# Mutating a minibinder against a bacterial cupin domain

How does a small protein grip a surface where greasy methionine, leucine and proline side chains lie among charges and exposed backbone? It must cover the nonpolar parts while giving buried polar groups a partner. The target posing this problem is a bacterial cupin type-2 domain-containing protein.

Target sequence: MALPHARSGQLIDIRPLGERITAAVSNALFKTPQLELMRLVLPSGKGMPEHAVPGPLTIQCLEGAIELRAHQTTQILHAGELVYLAGGEPHALHALEDSSILLTLLLLPH

Starting 93-residue binder: QKKKKYKVKMTLYNEDDEKVGEIIAKQDENGEFKIIKVKKVKEKIDAVAAIFMIYDEDTGGDVGYLPLQIEIKNKTAEEIFNEYKEEIINYLQ

Predicted starting complex, target first:
């Protein structure tokens, strides 16, 4: 699914989707050669399996509650909480309730 | 330079979060992704997640990251990749 990416200087609304979350899908909000910002929508009980991305990233809970498994530990993120992960670090996500997450990724040139 | 060529790695996971397949594909000169490597635990697989990592073929640099929740039952890794090729192309635009 492709939605229009925000241009430089455009406002991006990252407020909770609320009731609209049940009809929402994940989407990239913008992508440049250096940086990607994405809203990930995870229904209750769904998640992302353990994987790693090459560049550093932040995982921020926008609404709901997310289990983050990383460094052999599990943390629960609630709205307003964020975790930084260095590049190459394995992590997995599991939604404890309908959740949306803001992902910010650095895209490495090599 | 007007033609950037990308390499994509699709990794497939089942409902138990186990990796069940992997596809590596490269763009040809027409921009079509052609599969160059397939790795899978069995011919037909069920998958609930696909993670696409996209790289610049010339530099090896990161171009994108596209994690998808999917609902696939009883398809080959190749069939799954071909089902999502258009989405990858649109994501890169």
């Amino acid at each position: 699914m492709a939605l229009p990416h925000a241009r430089s200087g455009q406002l991006i609304d990252i407020r909770p989707l609320g009731e609209r979350i049940t009809a929402a899908v994940s989407n990239a909000l913008f992508k440049t050669p250096q940086l990607e910002l994405m809203r990930l929508v995870l229904p209750s009980g769904k998640g992302m399996p353990e994987h790693a991305v090459p560049g550093p990233l932040t995982i921020q809970c926008l609404e709901g509650a997310i289990e983050l498994r990383a460094h052999q530990t599990t943390q629960i993120l609630h709205a307003g909480e964020l975790v930084y992960l260095a590049g190459g670090e394995p992590h997995a996500l599991h939604a404890l309730e309908d959740s949306s997450i803001l992902l910010t990724l650095l895209l490495l040139p090599h | 330079q007007k033609k950037k060529k990308y390499k994509v790695k699709m990794t497939l996971y089942n409902e138990d979060d186990e990796k069940v397949g992997e596809i590596i594909a490269k763009q040809d000169e027409n921009g079509e992704f052609k599969i160059i490597k397939v790795k899978k635990v069995k011919e037909k697989i069920d998958a609930v997640a696909a993670i696409f990592m996209i790289y610049d073929e010339d530099t090896g640099g990161d171009v994108g990251y596209l994690p998808l929740q999917i609902e696939i039952k009883n398809k080959t890794a190749e069939e799954i990749f071909n089902e999502y090729k258009e989405e990858i192309i649109n994501y890169l635009q």

All structures and binding effects here are computed rather than measured, and may be mistaken. Each mutant is compared with its parent, the best design so far. Mutations are always in the binder.

## Asp17→Val and Asp62→Ile

If we swap in Asp17→Val and Asp62→Ile, does the predicted hold change? Yes, it weakens greatly. In the parent, loop residue Asp17 touches target Pro49, while Asp62 on strand 5 lies against target Pro54, Leu107 and Leu108, hydrogen-bonding to the last. The mutant cannot be placed reliably on the target, so contacts cannot single out either mutation.

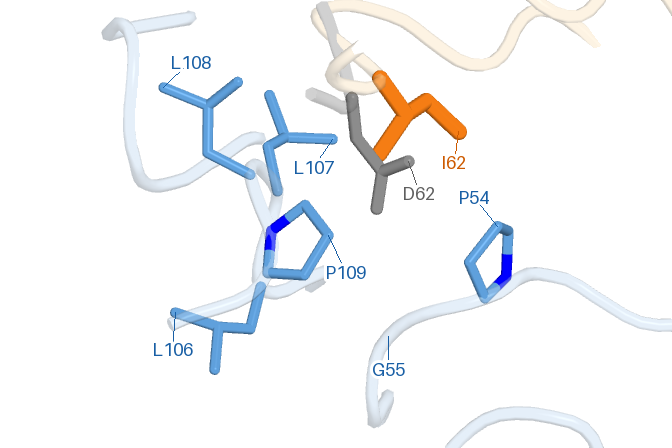
Asp62→Ile near target Pro54, Leu107 and Leu108, with the old side chain gray, the new one orange and target residues blue. Each close-up shows one of several predicted models, with close polar atoms joined by dashes; the discussion ignores those that don't recur across predictions.

## Tyr65→Asn

Assume Tyr65→Asn is introduced. Is binding predicted to drop? Yes, sharply. On strand 5, tyrosine both rests against and hydrogen-bonds to target His51. Asparagine keeps the backbone bond to target Glu36 and the contacts with Val53 and Leu105, but loses His51, probably because it is too short.

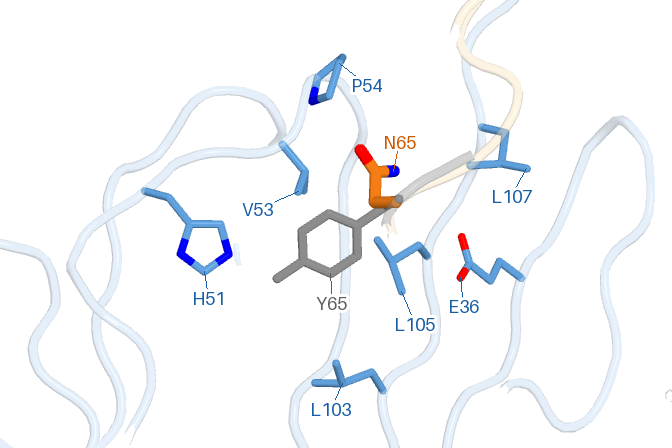
Tyr65→Asn among target Glu36, His51, Val53 and Leu105.

## Pro67→Ile

With Pro67→Ile, would the modelled binder hold more firmly? No, much less firmly. Both side chains reach from strand 5 to target Met38 and Met48, but binder Tyr65 stops resting against target His51. Proline's ring restricts the backbone and may help position its neighbors.

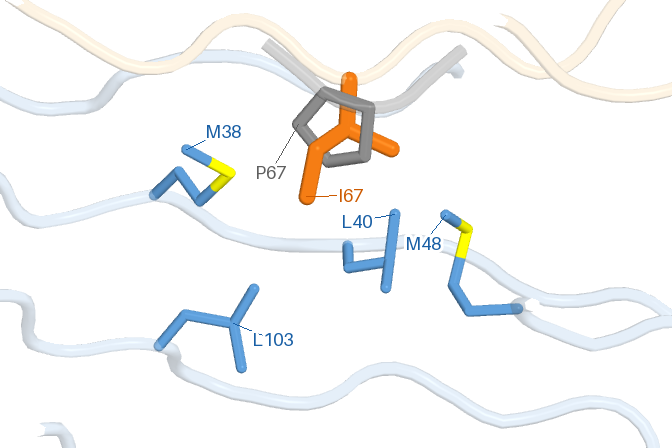
Pro67→Ile beside target Met38, Leu40 and Met48.

## Pro67→Ala

Is Pro67→Ala expected to keep, gain or lose binding? It is likely to lose binding. Alanine touches target Met48 but not Met38, which binder Tyr65 now contacts. With isoleucine also faring poorly, proline's shape seems to matter beyond being nonpolar.

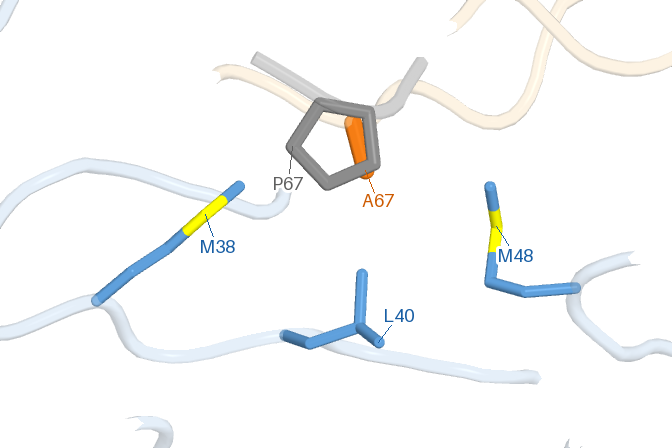
Pro67→Ala with target Met38, Leu40 and Met48.

## Glu87→Phe

Does Glu87→Phe leave the target more firmly bound? Yes, binding is predicted to improve, and this mutant becomes the parent. Glutamate on helix 1 has no steady partner, and phenylalanine only grazes target Ser26. The benefit may be indirect: binder Ala49, Leu66 and Gln69 gain contacts with target Met48, Met38 and Lys46, respectively, although binder Ile51 leaves Met48.

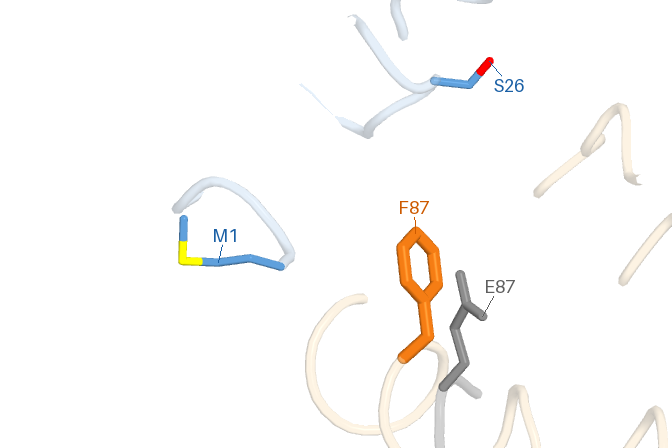
Glu87→Phe near target Met1 and Ser26.

## Ile51→Val

If we swap in Ile51→Val, does the binder hold differently? Yes, its predicted hold loosens. Both residues touch target His51 from strand 4, so the contacts do not explain the loss. Valine, one carbon smaller, may fill the space less snugly.

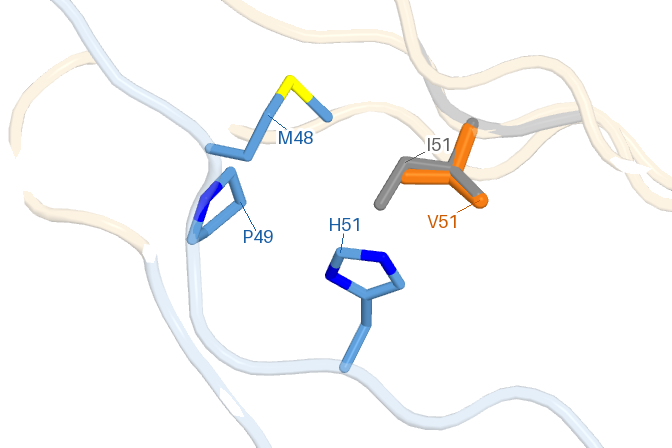
Ile51→Val beside target Met48, Pro49 and His51.

## Leu66→Glu

Suppose Leu66→Glu is introduced. Is binding predicted to fall? Yes, it is. Leucine on strand 5 touches target Met38. Glutamate gives up that contact and brings a negative charge close to target Glu36, where repulsion is a plausible cost.

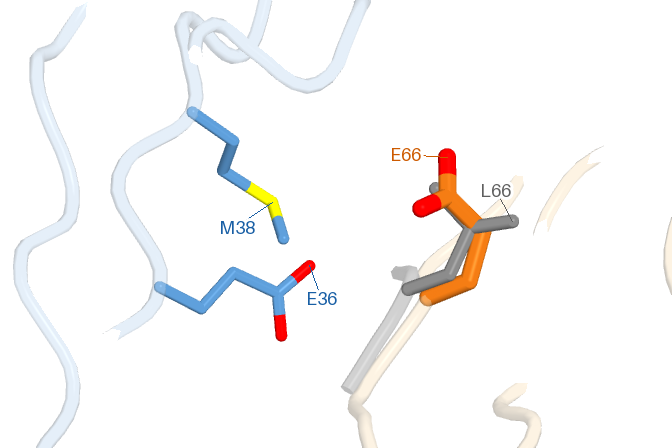
Leu66→Glu next to target Glu36 and Met38.

## Glu71→Ile

Would Glu71→Ile give a firmer grip? No, the computed grip is weaker. This loop glutamate forms a salt bridge with target Lys46, whereas isoleucine finds no lasting contact. Losing the charge pair probably contributes, and several nonpolar contacts elsewhere also disappear.

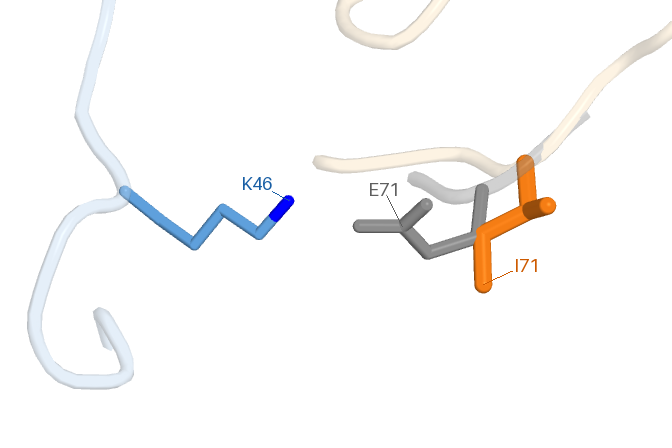
Glu71→Ile near target Lys46.

## Asp62→Ile and Pro67→Trp

Should we expect Asp62→Ile with Pro67→Trp to keep, gain or lose binding? A large loss is predicted. Isoleucine retains aspartate's neighbors and its backbone pairing with target Leu108, but drops a further hydrogen bond to that residue. Bulky tryptophan keeps target Met48 and trades Met38 for Leu42. Earlier mutants make proline's removal a suspect, but the two effects are not separated.

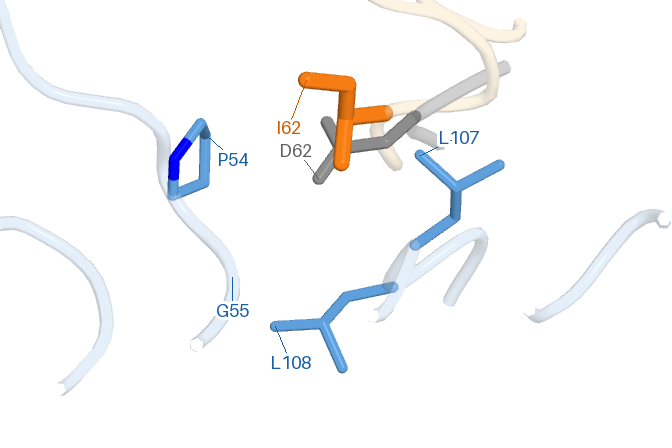
Asp62→Ile with target Pro54, Gly55, Leu107 and Leu108.

## Tyr13→Ala and Asp62→Gly

Do Tyr13→Ala and Asp62→Gly secure the target better than the parent does? No, predicted binding is far weaker. On strand 1, alanine still touches target Pro49, as tyrosine does. Glycine, however, merely brushes target Pro54, Leu107 and Leu108, and the hydrogen bonds to Leu108 vanish. Its flexibility may loosen strand 5, though either mutation could contribute.

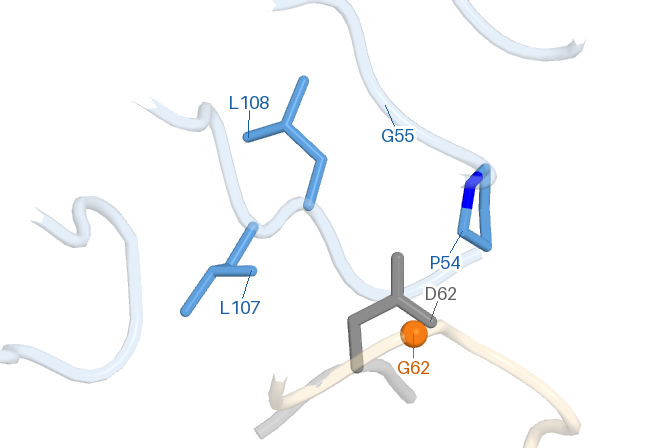
Asp62→Gly near target Pro54, Leu107 and Leu108.

## Gly64→Leu and Gln69→Asn

If we put Gly64→Leu and Gln69→Asn into strand 5, does the hold change? Yes, it is predicted to weaken. Leucine leans on target Lys31, which glycine only skims. The shorter asparagine exchanges glutamine's contacts with target Leu42 and Lys46 for a hydrogen bond to the Gly47 backbone. That may be a poor trade, but neither mutation is tested alone.

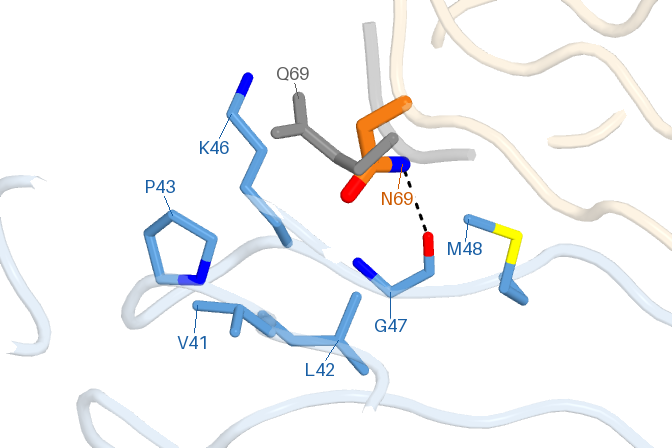
Gln69→Asn among target Leu42, Lys46 and Gly47.

## Glu71→Tyr

Assume Glu71→Tyr is made. Is binding expected to drop? Yes, a drop is predicted. The salt bridge to target Lys46 disappears, and tyrosine gains no steady partner. Two quite different uncharged replacements now suggest that the negative charge is what counts here.

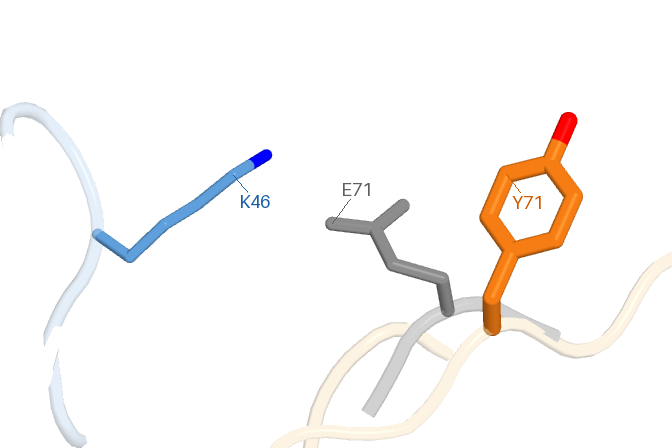
Glu71→Tyr near target Lys46.

## Asp62→Tyr

Would a binder carrying Asp62→Tyr hold more firmly? Yes, according to the prediction, and the mutation joins Phe87 in the parent. Tyrosine preserves the contacts with target Pro54, Leu107 and Leu108 and the backbone pairing, though aspartate's extra hydrogen bond goes. Binder Thr59 and Val63 now engage target Pro109, and binder Pro67 reaches target Leu40. An aromatic ring plausibly suits this nonpolar patch better than a carboxylate.

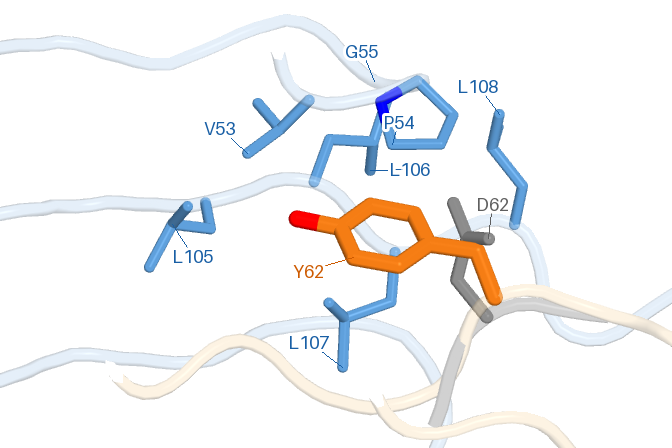
Asp62→Tyr beside target Pro54, Gly55, Leu107 and Leu108.

## Val63→Ala and Gln69→Leu

Are Val63→Ala and Gln69→Leu together expected to keep, gain or lose binding? A gain is predicted, and both pass into the parent. Alanine keeps valine's backbone hydrogen bond from strand 5 to target Lys31 but lets go of Pro109. Leucine touches target Leu42, Lys46 and Met48, where glutamine by now touches only Lys46. This broader nonpolar contact may help, though the credit belongs to the pair.

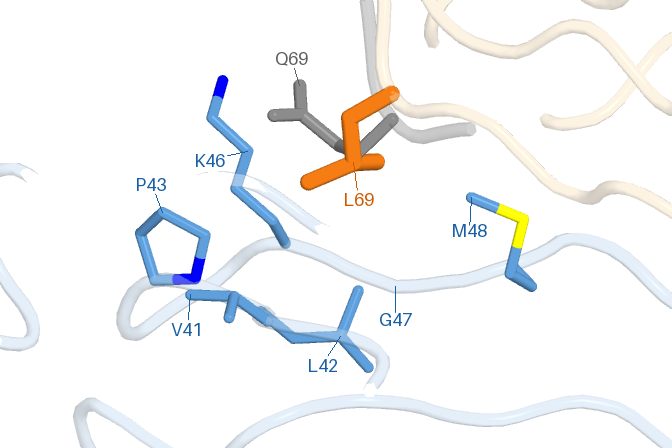
Gln69→Leu among target Leu42, Lys46 and Met48.

## Ile51→Ser

Does Ile51→Ser leave the target more tightly held? No, the modelled hold is looser. Small, polar serine loses isoleucine's contact with target His51, and binder Leu69 slips off target Met48. As with valine, reduced nonpolar bulk is a likely cause.

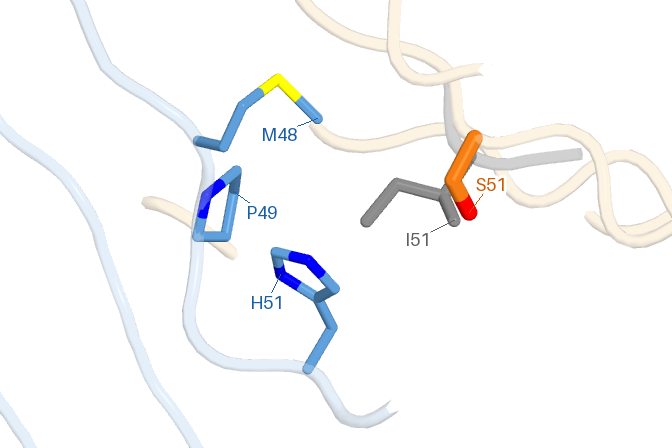
Ile51→Ser near target Met48, Pro49 and His51.

## Tyr13→Phe

If we swap in Tyr13→Phe, is predicted binding any different? Not really, and the parent stays. Both rings lie against target Pro49, suggesting that the hydroxyl adds little.

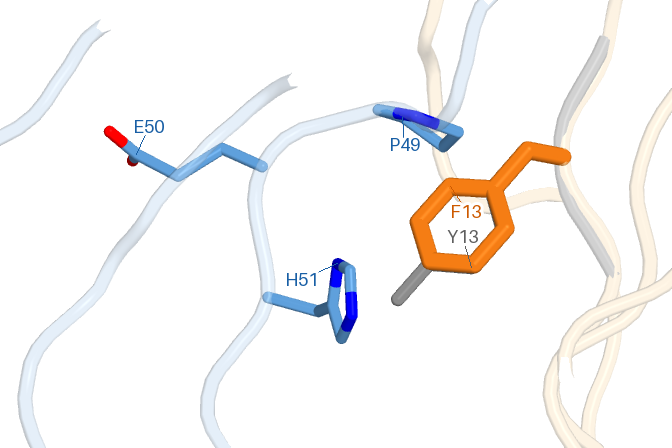
Tyr13→Phe beside target Pro49, Glu50 and His51.

## Tyr91→His

Suppose Tyr91→His is introduced. Is binding predicted to drop? No, it stays about level, and the parent is kept. On helix 1, tyrosine nestles against target Ala28, Lys31 and Glu36. Histidine loses that packing but retains the hydrogen bond to Glu36 and makes a backbone bond to target His5, which may compensate.

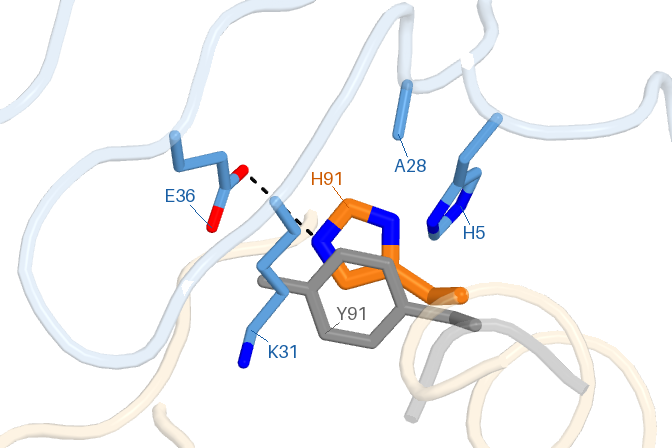
Tyr91→His among target His5, Ala28, Lys31 and Glu36.

## The resulting design

The best design carries Asp62→Tyr, Val63→Ala, Gln69→Leu and Glu87→Phe. Its interface is modelled with confidence, and it is predicted to bind far better than the starting binder.

Final sequence: QKKKKYKVKMTLYNEDDEKVGEIIAKQDENGEFKIIKVKKVKEKIDAVAAIFMIYDEDTGGYAGYLPLLIEIKNKTAEEIFNEYKEFIINYLQ

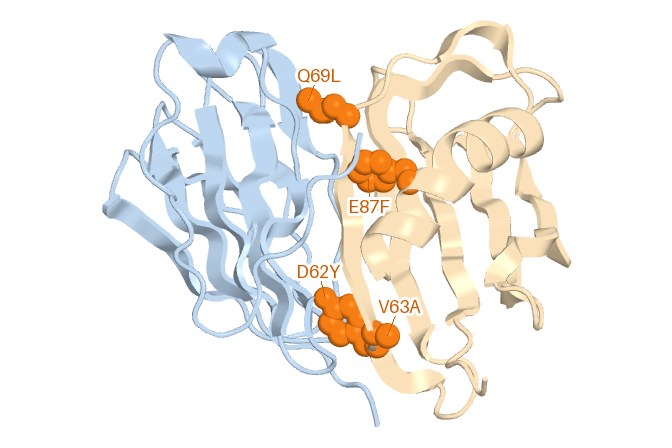
The final complex, with the target pale blue, the binder pale orange and side chains that differ from the start as orange spheres.

## What this target asks of a binder

The predictions favor an interface centered on binder strand 5. Aromatic Tyr62 covers target Pro54, Leu107 and Leu108 while pairing with the Leu108 backbone. Binder Tyr65 supplies a ring and a hydrogen bond to target His51, and binder Pro67 fits against target Met38 and Met48. Nonpolar Leu69, favored together with Ala63, extends the contact to target Leu42.

Around that strand, they favor isoleucine's bulk at binder position 51, a negative charge at 71 facing target Lys46, and phenylalanine at 87, which touches target Ala2 in the final model. Binder positions 13 and 91 each tolerate the alternative ring tried.

They argue against replacing binder Pro67, shrinking Ile51 or Tyr65, removing the charge of Glu71, or placing an acid at position 66, beside target Glu36.